A minibinder for a GCN5-related N-acetyltransferase

The surface this binder covers is a mostly helical patch, mixing aromatic side chains with charged ones, on a GCN5-related N-acetyltransferase from Qipengyuania. The target sequence may represent just one domain of the protein.

Target: MSRENLVDQWFALTRERMPGLAEQRDWPVRMDHCFMRILLDNALGAKWNDEIPAPAYRNVPPEVIERAIALGEAAISGDEDLAELNRNSLGWRGKG

Starting minibinder, 83 residues: RTLREMIEAFARLLEARAPRLARPFRRAARRFRRALRRRDFEAAERAYARLGRVLRRYKGHDGEDFLFELRDSFEFARERAER

Here is the predicted structure of the unmutated complex.
Amino acid sequence: MSRENLVDQWFALTRERMPGLAEQRDWPVRMDHCFMRILLDNALGAKWNDEIPAPAYRNVPPEVIERAIALGEAAISGDEDLAELNRNSLGWRGKG
Amino acid sequence: RTLREMIEAFARLLEARAPRLARPFRRAARRFRRALRRRDFEAAERAYARLGRVLRRYKGHDGEDFLFELRDSFEFARERAER
Repeated sequence: MSRENLVDQWFALTRERMPGLAEQRDWPVRMDHCFMRILLDNALGAKWNDEIPAPAYRNVPPEVIERAIALGEAAISGDEDLAELNRNSLGWRGKG
Repeated sequence: RTLREMIEAFARLLEARAPRLARPFRRAARRFRRALRRRDFEAAERAYARLGRVLRRYKGHDGEDFLFELRDSFEFARERAER
């Protein structure tokens, strides 16, 4: 899959699909930037900002963005617990 | 969500959580959006830097996250303009 296709999927996931479900799912976060943080952090097992230079869409390796997308899809299907992923992210950042 | 909608959503979060930052945030964001519409990327960079200064005063982690998301939108818009 091309990087352009992965980036399109990534923006659709974090900016449209997950924010649109957040109220219905009663997720602990509702906003686009929260999903970006949570999914990238969990795909890397660390604060993504320490690993990848901005802008993320350009500099994230394809295998990492693929993992982040898969985590978001699993959160949507219920196979992953978004609240746990959020706690992981905040924990790596010293905030939770 | 469009850039306008992303900015508006964050402005509403600031109105609820740090109301003194909302007006400075909205001012810087208007400059940023105007600069992008005009394809004045130097002005957009200056407005982005001002947004960063406003959000350094915000205690929530959301400020940093928003700035990185906004940087993606900024660079994506610049990339398309150069095609």

The binder lays its fourth helix across the patch, from the target's R37 and K95 at one end to its F11 and Y57 at the other, while its first helix lies beside the target's M31. The structures are computed, and every effect on binding is a prediction model's judgment of the interface, not a measurement. Each step makes replacements in the binder and is compared with the parent sequence, the best design up to that point.

1. Q: What does F10Y+H61Q do to the starting design? A: The pair is predicted to be helpful, and the variant becomes the parent sequence. In the first helix, Y10 rests against the target's M31 and H33, as F10 did. In the fourth, Q61 keeps the histidine's contacts with the target's R37, L90 and K95, and adds a hydrogen bond to K95, for which an amide is well suited. Nearby, the salt bridge to the target's R93 passes from the binder's D65 to its E64. The new hydrogen bond may contribute, but neither replacement is tested alone.

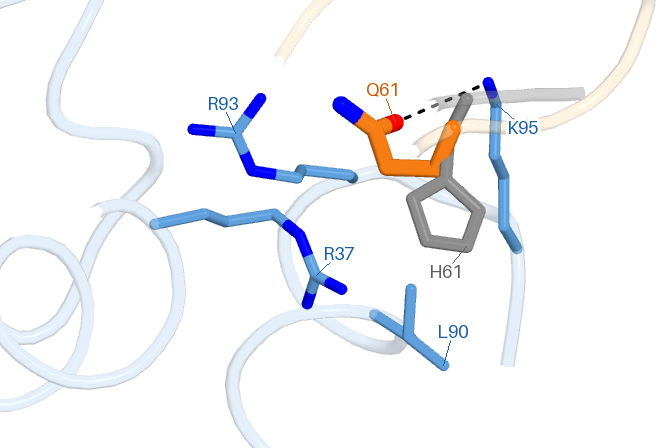
H61Q beside the target's R37, L90, R93 and K95, with the old side chain gray, the new one orange and target residues blue. Each close-up shows one of several predicted models, with close polar atoms joined by dashes; a bond that most other predictions lack is treated as absent in the text.

2. Q: How does D62G+E64Q fare? A: It is far less likely to bind, by the model, and the parent sequence stays. In the parent, D62 only grazes the target's H33 and C34, while E64 forms salt bridges with the target's K47 and R93. The variant has no reliable placement on the target. Glutamine removes the charge behind both bridges, and glycine may loosen the fourth helix, so either could be responsible.

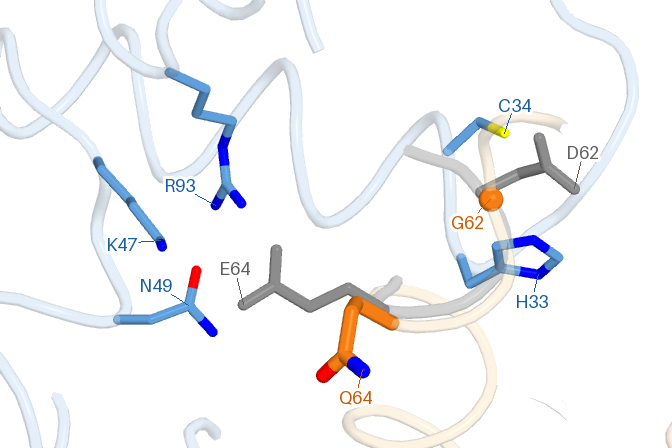
E64Q and D62G near the target's H33, C34, K47 and R93.

3. Q: What follows from D62N+E69M? A: The predicted effect is strongly negative, so neither replacement is kept. N62 gains a hydrogen bond to the target's H33. M69 still lies against the target's D32, H33 and M36, but lacks the glutamate's salt bridge to R15 and hydrogen bond to H33. The binder's Q61 and E64 also lose their bonds to the target's K95 and K47. A plausible reading is that methionine fills this polar site without satisfying its hydrogen-bonding groups, though N62 may share the blame.

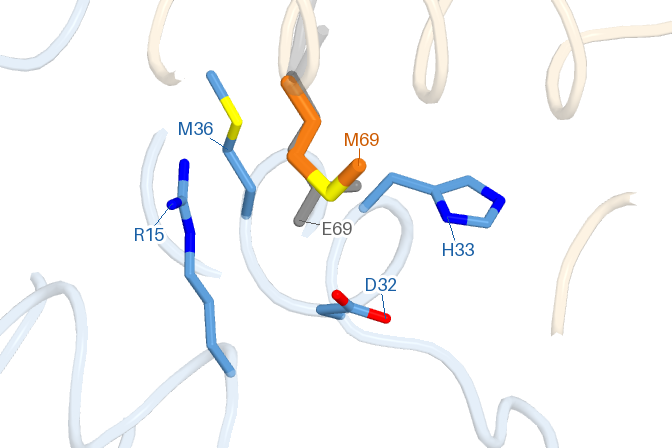
E69M among the target's R15, D32, H33 and M36.

4. Q: What about A77V, in the fourth helix? A: This replacement is predicted to be harmful and is dropped. Neither side chain makes a lasting contact with the target, so the contacts offer no explanation. Valine generally suits helices less well than alanine, which might matter here.

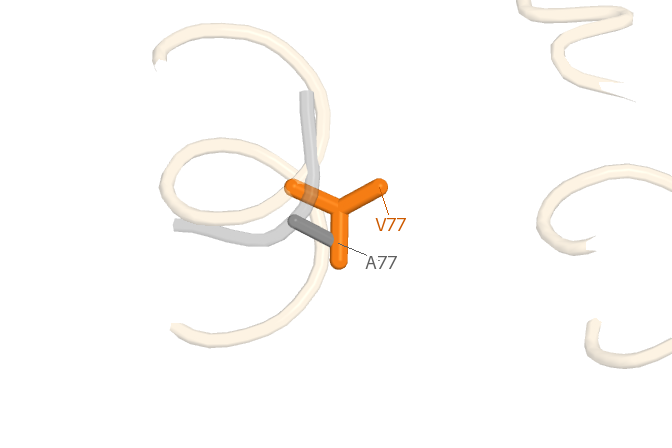
A77V, with no target residue close enough to be drawn.

5. Q: How does the model respond to D62N+D65Y? A: The variant is much less likely to bind, by the model, and is set aside. The parent's D65 lies against the target's H33 and R37 and forms a salt bridge with that arginine, whereas D62 makes only a glancing contact. No dependable complex emerges for the variant. Trading a small acid for a bulky neutral ring beside R37 is a likely cause, but this step cannot separate the two replacements.

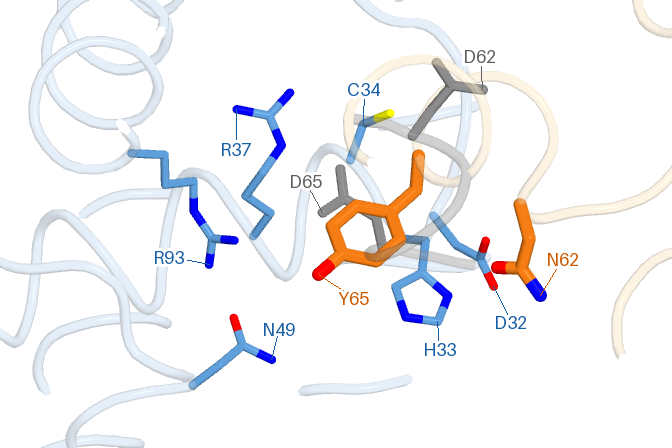
D65Y and D62N near the target's H33, C34, R37 and R93.

6. Q: What happens with E69R+R83F? A: The pair is predicted to be very harmful, leaving the parent sequence in place. R83, at the binder's C-terminus, has no persistent target contact in the parent, while E69 pairs with the target's R15. The model cannot place the variant with confidence. Suspicion falls mainly on position 69, where an arginine would face another positive charge.

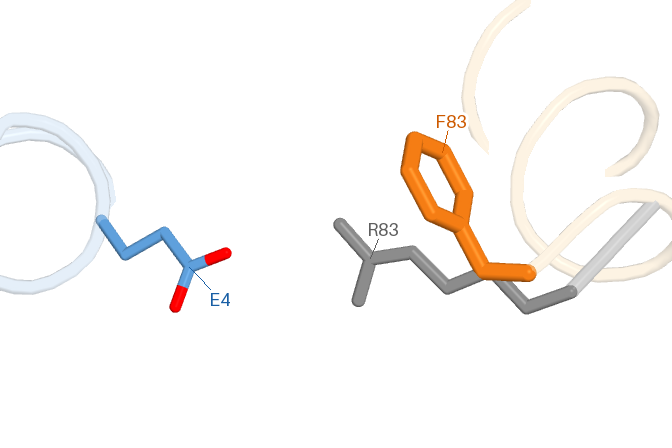
R83F near the target's E4, with the variant laid onto the parent's pose.

7. Q: And E69K by itself? A: The predicted effect is again strongly negative, with no trustworthy docking, and the lysine is not kept. The parent's E69 sits between opposite charges on the target, attracted by R15 and uncomfortably near D32. Lysine might seem a good partner for D32, but it would meet R15 and could not accept a hydrogen bond. Apparently, reversing the charge costs more than it gains.

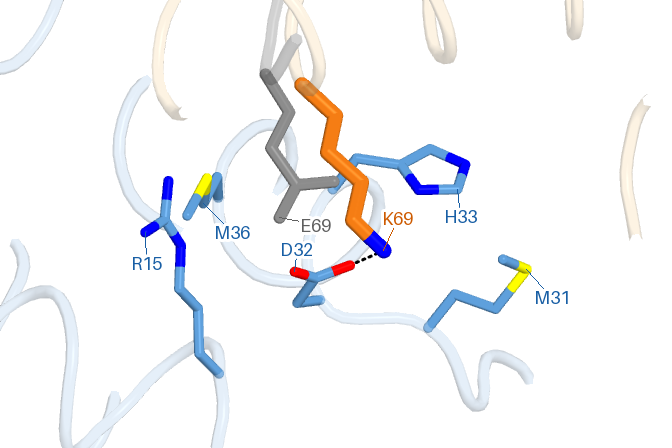
E69K beside the target's R15, D32, H33 and M36.

8. Q: What comes of E75D? A: Binding becomes far less likely, by the model, and the glutamate stays. E75 lies against the target's P55 and Y57, with a backbone hydrogen bond to Y57. The variant's position on the target is uncertain. Since the charge is unchanged, the loss probably reflects aspartate's shorter reach or its weaker preference for a helix.

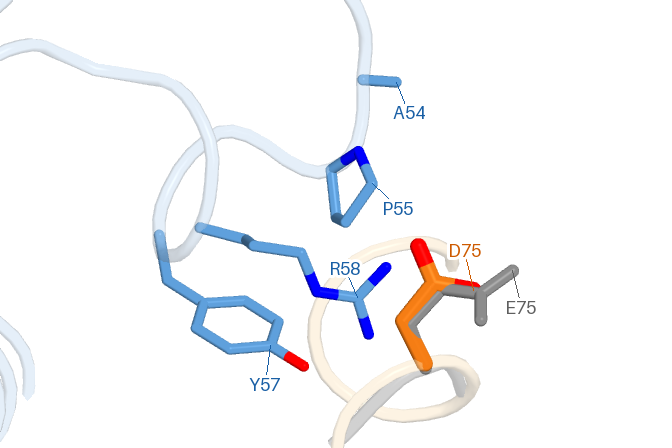
E75D near the target's P55, Y57 and R58, overlaid on the parent's pose.

9. Q: Where does G60L+D72T lead? A: The predicted effect is large and negative, so the parent sequence stands. G60, in the loop before the fourth helix, just brushes the target's K95. D72 nestles against the target's P55, A56 and Y57 and hydrogen-bonds to the backbone of A56. The variant finds no convincing placement. Threonine may be a poor substitute for a carboxylate at that backbone, or leucine may strain a loop that relies on glycine's flexibility.

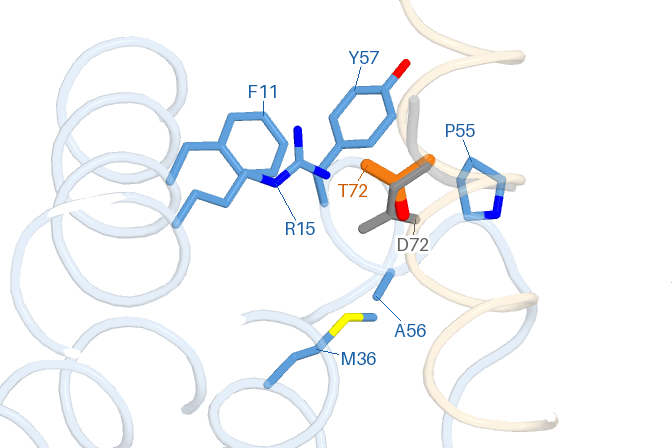
D72T by the target's P55, A56 and Y57, overlaid on the parent's pose.

10. Q: What is the effect of F76V? A: It is predicted to be severely harmful and is discarded. Toward the far end of the fourth helix, F76 presses against two aromatic residues of the target, F11 and Y57. With valine, the model settles on no reliable complex. Valine is hydrophobic too, but may be too small to span the two rings.

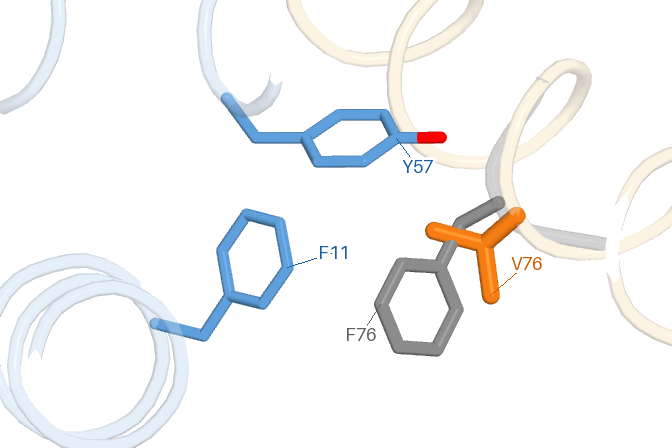
F76V beside the target's F11 and Y57, overlaid on the parent's pose.

11. Q: What is the effect of F76I? A: This variant is more likely to bind, by the model, and takes over as the parent sequence. I76 keeps the contacts with the target's F11 and Y57, and the binder's L13 gains one with the target's M31. The backbone hydrogen bonds from binder positions 75 and 76 to the target's Y57 disappear, so the contacts alone do not fully explain the gain. The site evidently needs no aromatic ring, and isoleucine's one extra carbon may supply the reach that valine lacks.

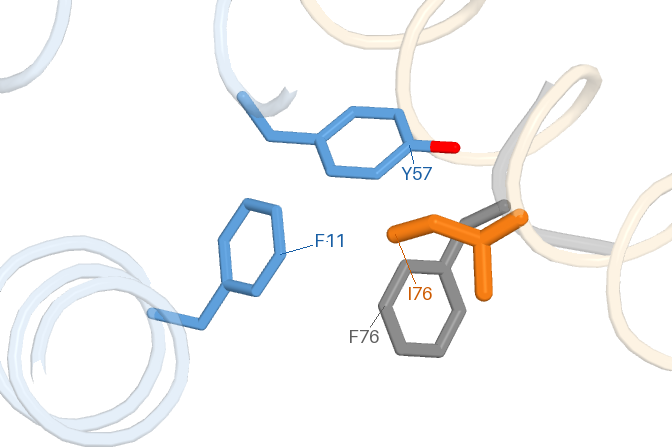
F76I beside the target's F11 and Y57.

12. Q: How does L13F fare in the first helix? A: The predicted effect is sharply negative, and leucine is retained. F13 touches the target's M31 just as L13 does, but the fourth helix loses two contacts: the binder's E64 with the target's R93, and its D72 with the target's A56. The larger ring may shift how the binder sits, while finding no new partner of its own.

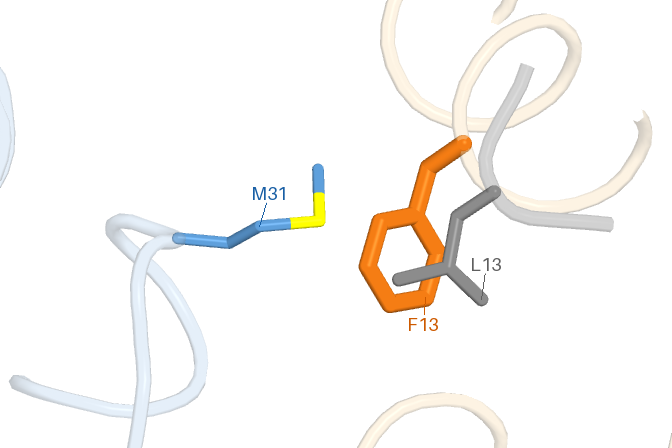
L13F next to the target's M31.

13. Q: What does D65Y do alone? A: It makes the design far less likely to bind, by the model, and is not carried forward. The aspartate touches the target's H33 and forms a salt bridge with its R37, while the tyrosine variant cannot be docked with confidence. D65Y thus does heavy predicted damage without the D62N of step 5, probably through lost charge, added bulk or both.

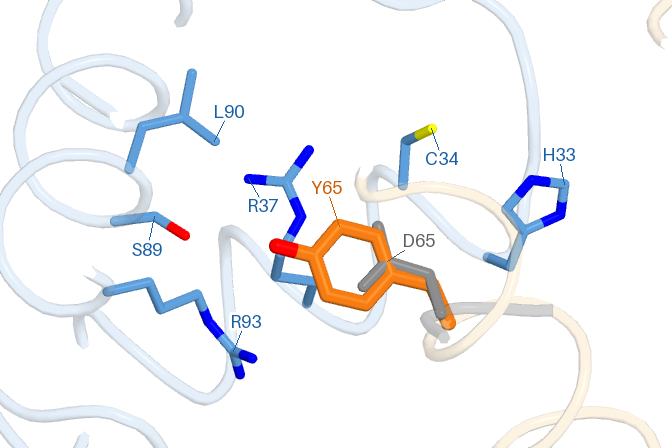
D65Y near the target's H33, R37 and R93, overlaid on the parent's pose.

14. Q: What about R1L, at the binder's N-terminus? A: It is predicted to be very harmful, so the arginine remains. R1 forms a salt bridge with the target's D32. L1 merely rests against D32 and makes a backbone-to-backbone hydrogen bond with the target's R15. The binder's L13 also loses the target's M31, and its D72 loosens its hold on the target's A56 and Y57. A hydrophobic side chain seems a poor match for this charged edge.

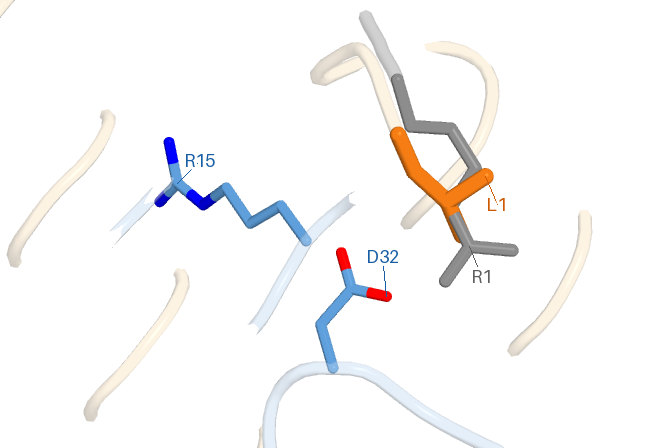
R1L beside the target's R15 and D32.

15. Q: What results from D62H+I76N? A: The predicted effect is heavily negative, and the parent sequence is unchanged. D62 only skims the target's H33 and C34, whereas I76 sits against its F11 and Y57. The variant has no well-defined bound position. A small polar amide against those two rings is the likelier problem, although the histidine cannot be cleared.

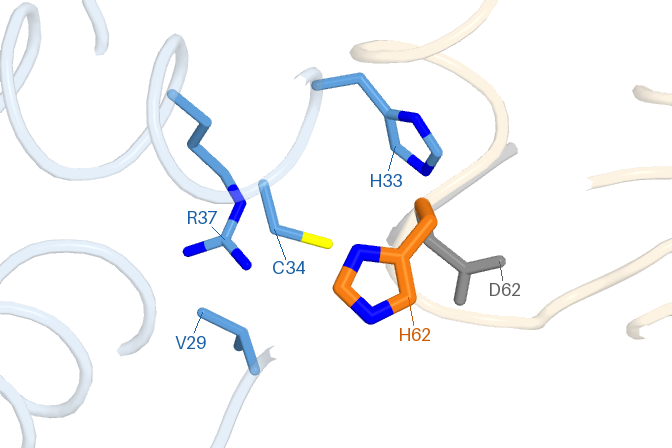
D62H near the target's H33, C34 and R37, overlaid on the parent's pose.

16. Q: How does F68E+D72S turn out? A: The pair is far less likely to bind, by the model, and both replacements are dropped. In the parent, F68 lies against the target's W48, N49 and A54, and D72 hydrogen-bonds to the backbone of the target's A56 and Y57. The variant's placement is unreliable. Glutamate would put a charge where a ring meets tryptophan, and serine may be too short to make both backbone bonds, so either could account for the loss.

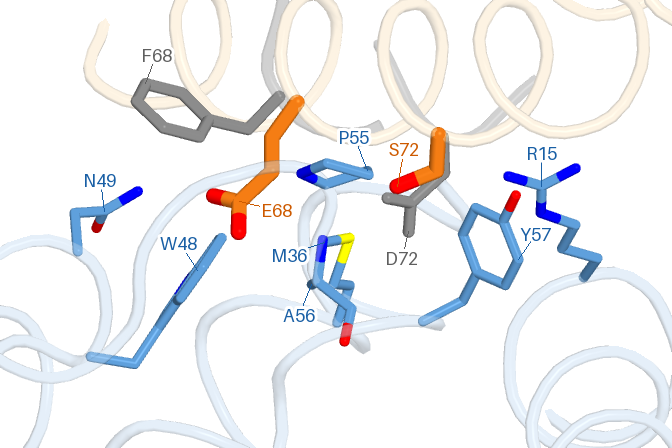
F68E and D72S near the target's W48, N49, A56 and Y57, overlaid on the parent's pose.

17. Q: What does Y10F+K59P+E69N do? A: The combination is predicted to be helpful and becomes the parent sequence. F10, the starting residue, keeps the contacts with the target's M31 and H33. P59, in the loop, gives up the lysine's faint contact with the target's K95. N69 exchanges a salt bridge for hydrogen bonds to both R15 and D32 of the target, and the binder's D62 gains one to the target's H33. An amide can accept from arginine and donate to aspartate, which plausibly relieves the repulsion between two acids. With three replacements together, however, none can be given the credit.

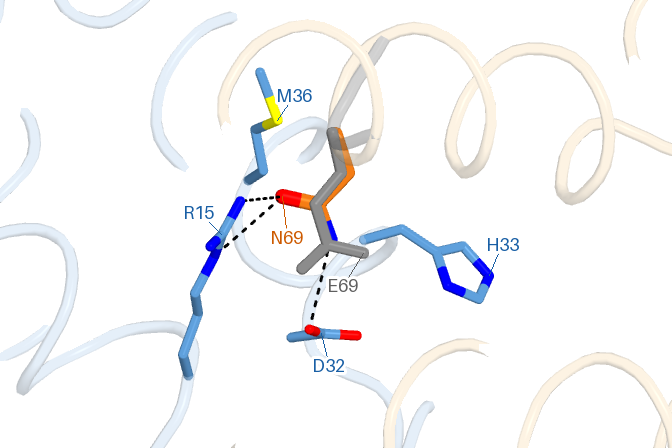
E69N among the target's R15, D32, H33 and M36.

The best design overall is that of step 17, which differs from the start by K59P+H61Q+E69N+F76I. It is far more likely to bind than the starting design, by the model, and its interface is predicted with confidence.

Final sequence: RTLREMIEAFARLLEARAPRLARPFRRAARRFRRALRRRDFEAAERAYARLGRVLRRYPGQDGEDFLFNLRDSFEIARERAER

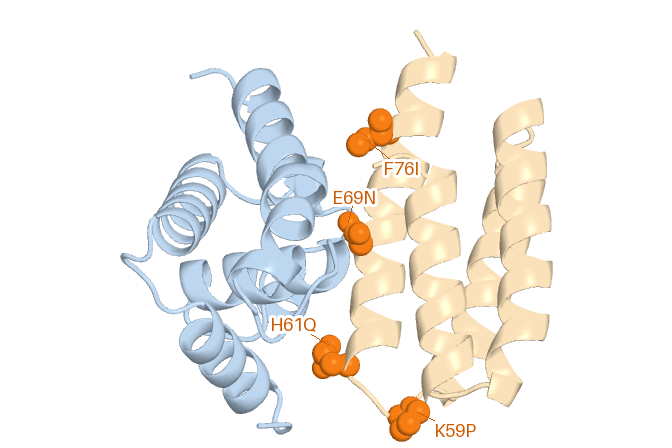
The whole final complex, with the target pale blue, the binder pale orange and the side chains that differ from the start as orange spheres.

So what does this target want from a binder? The predictions favor a fourth helix whose chemistry changes along its length. At the target's basic end, they favor glutamine at binder position 61 for K95, glutamate at 64 for K47 and R93, and aspartate at 65 for R37. In the middle, they favor a neutral amide at 69 that bonds to both R15 and D32 of the target, phenylalanine at 68 against the target's W48, and aspartate at 72 for the backbone of the target's A56 and Y57. The evidence for 61, 64, 68, 72 and the amide at 69 comes only from combined replacements.

At the far end, the predictions favor a full-length glutamate at 75, which in the final design also pairs with the target's R58, and isoleucine at 76 against the target's F11 and Y57. The binder's F10 and L13 cover the target's M31. Arginine is preferred to leucine at position 1, although its salt bridge to the target's D32 is absent from the final design.

The predictions argue against a positive charge at 69, tyrosine at 65, phenylalanine at 13, valine at 77, and shortening the side chains at 75 and 76 to aspartate and valine.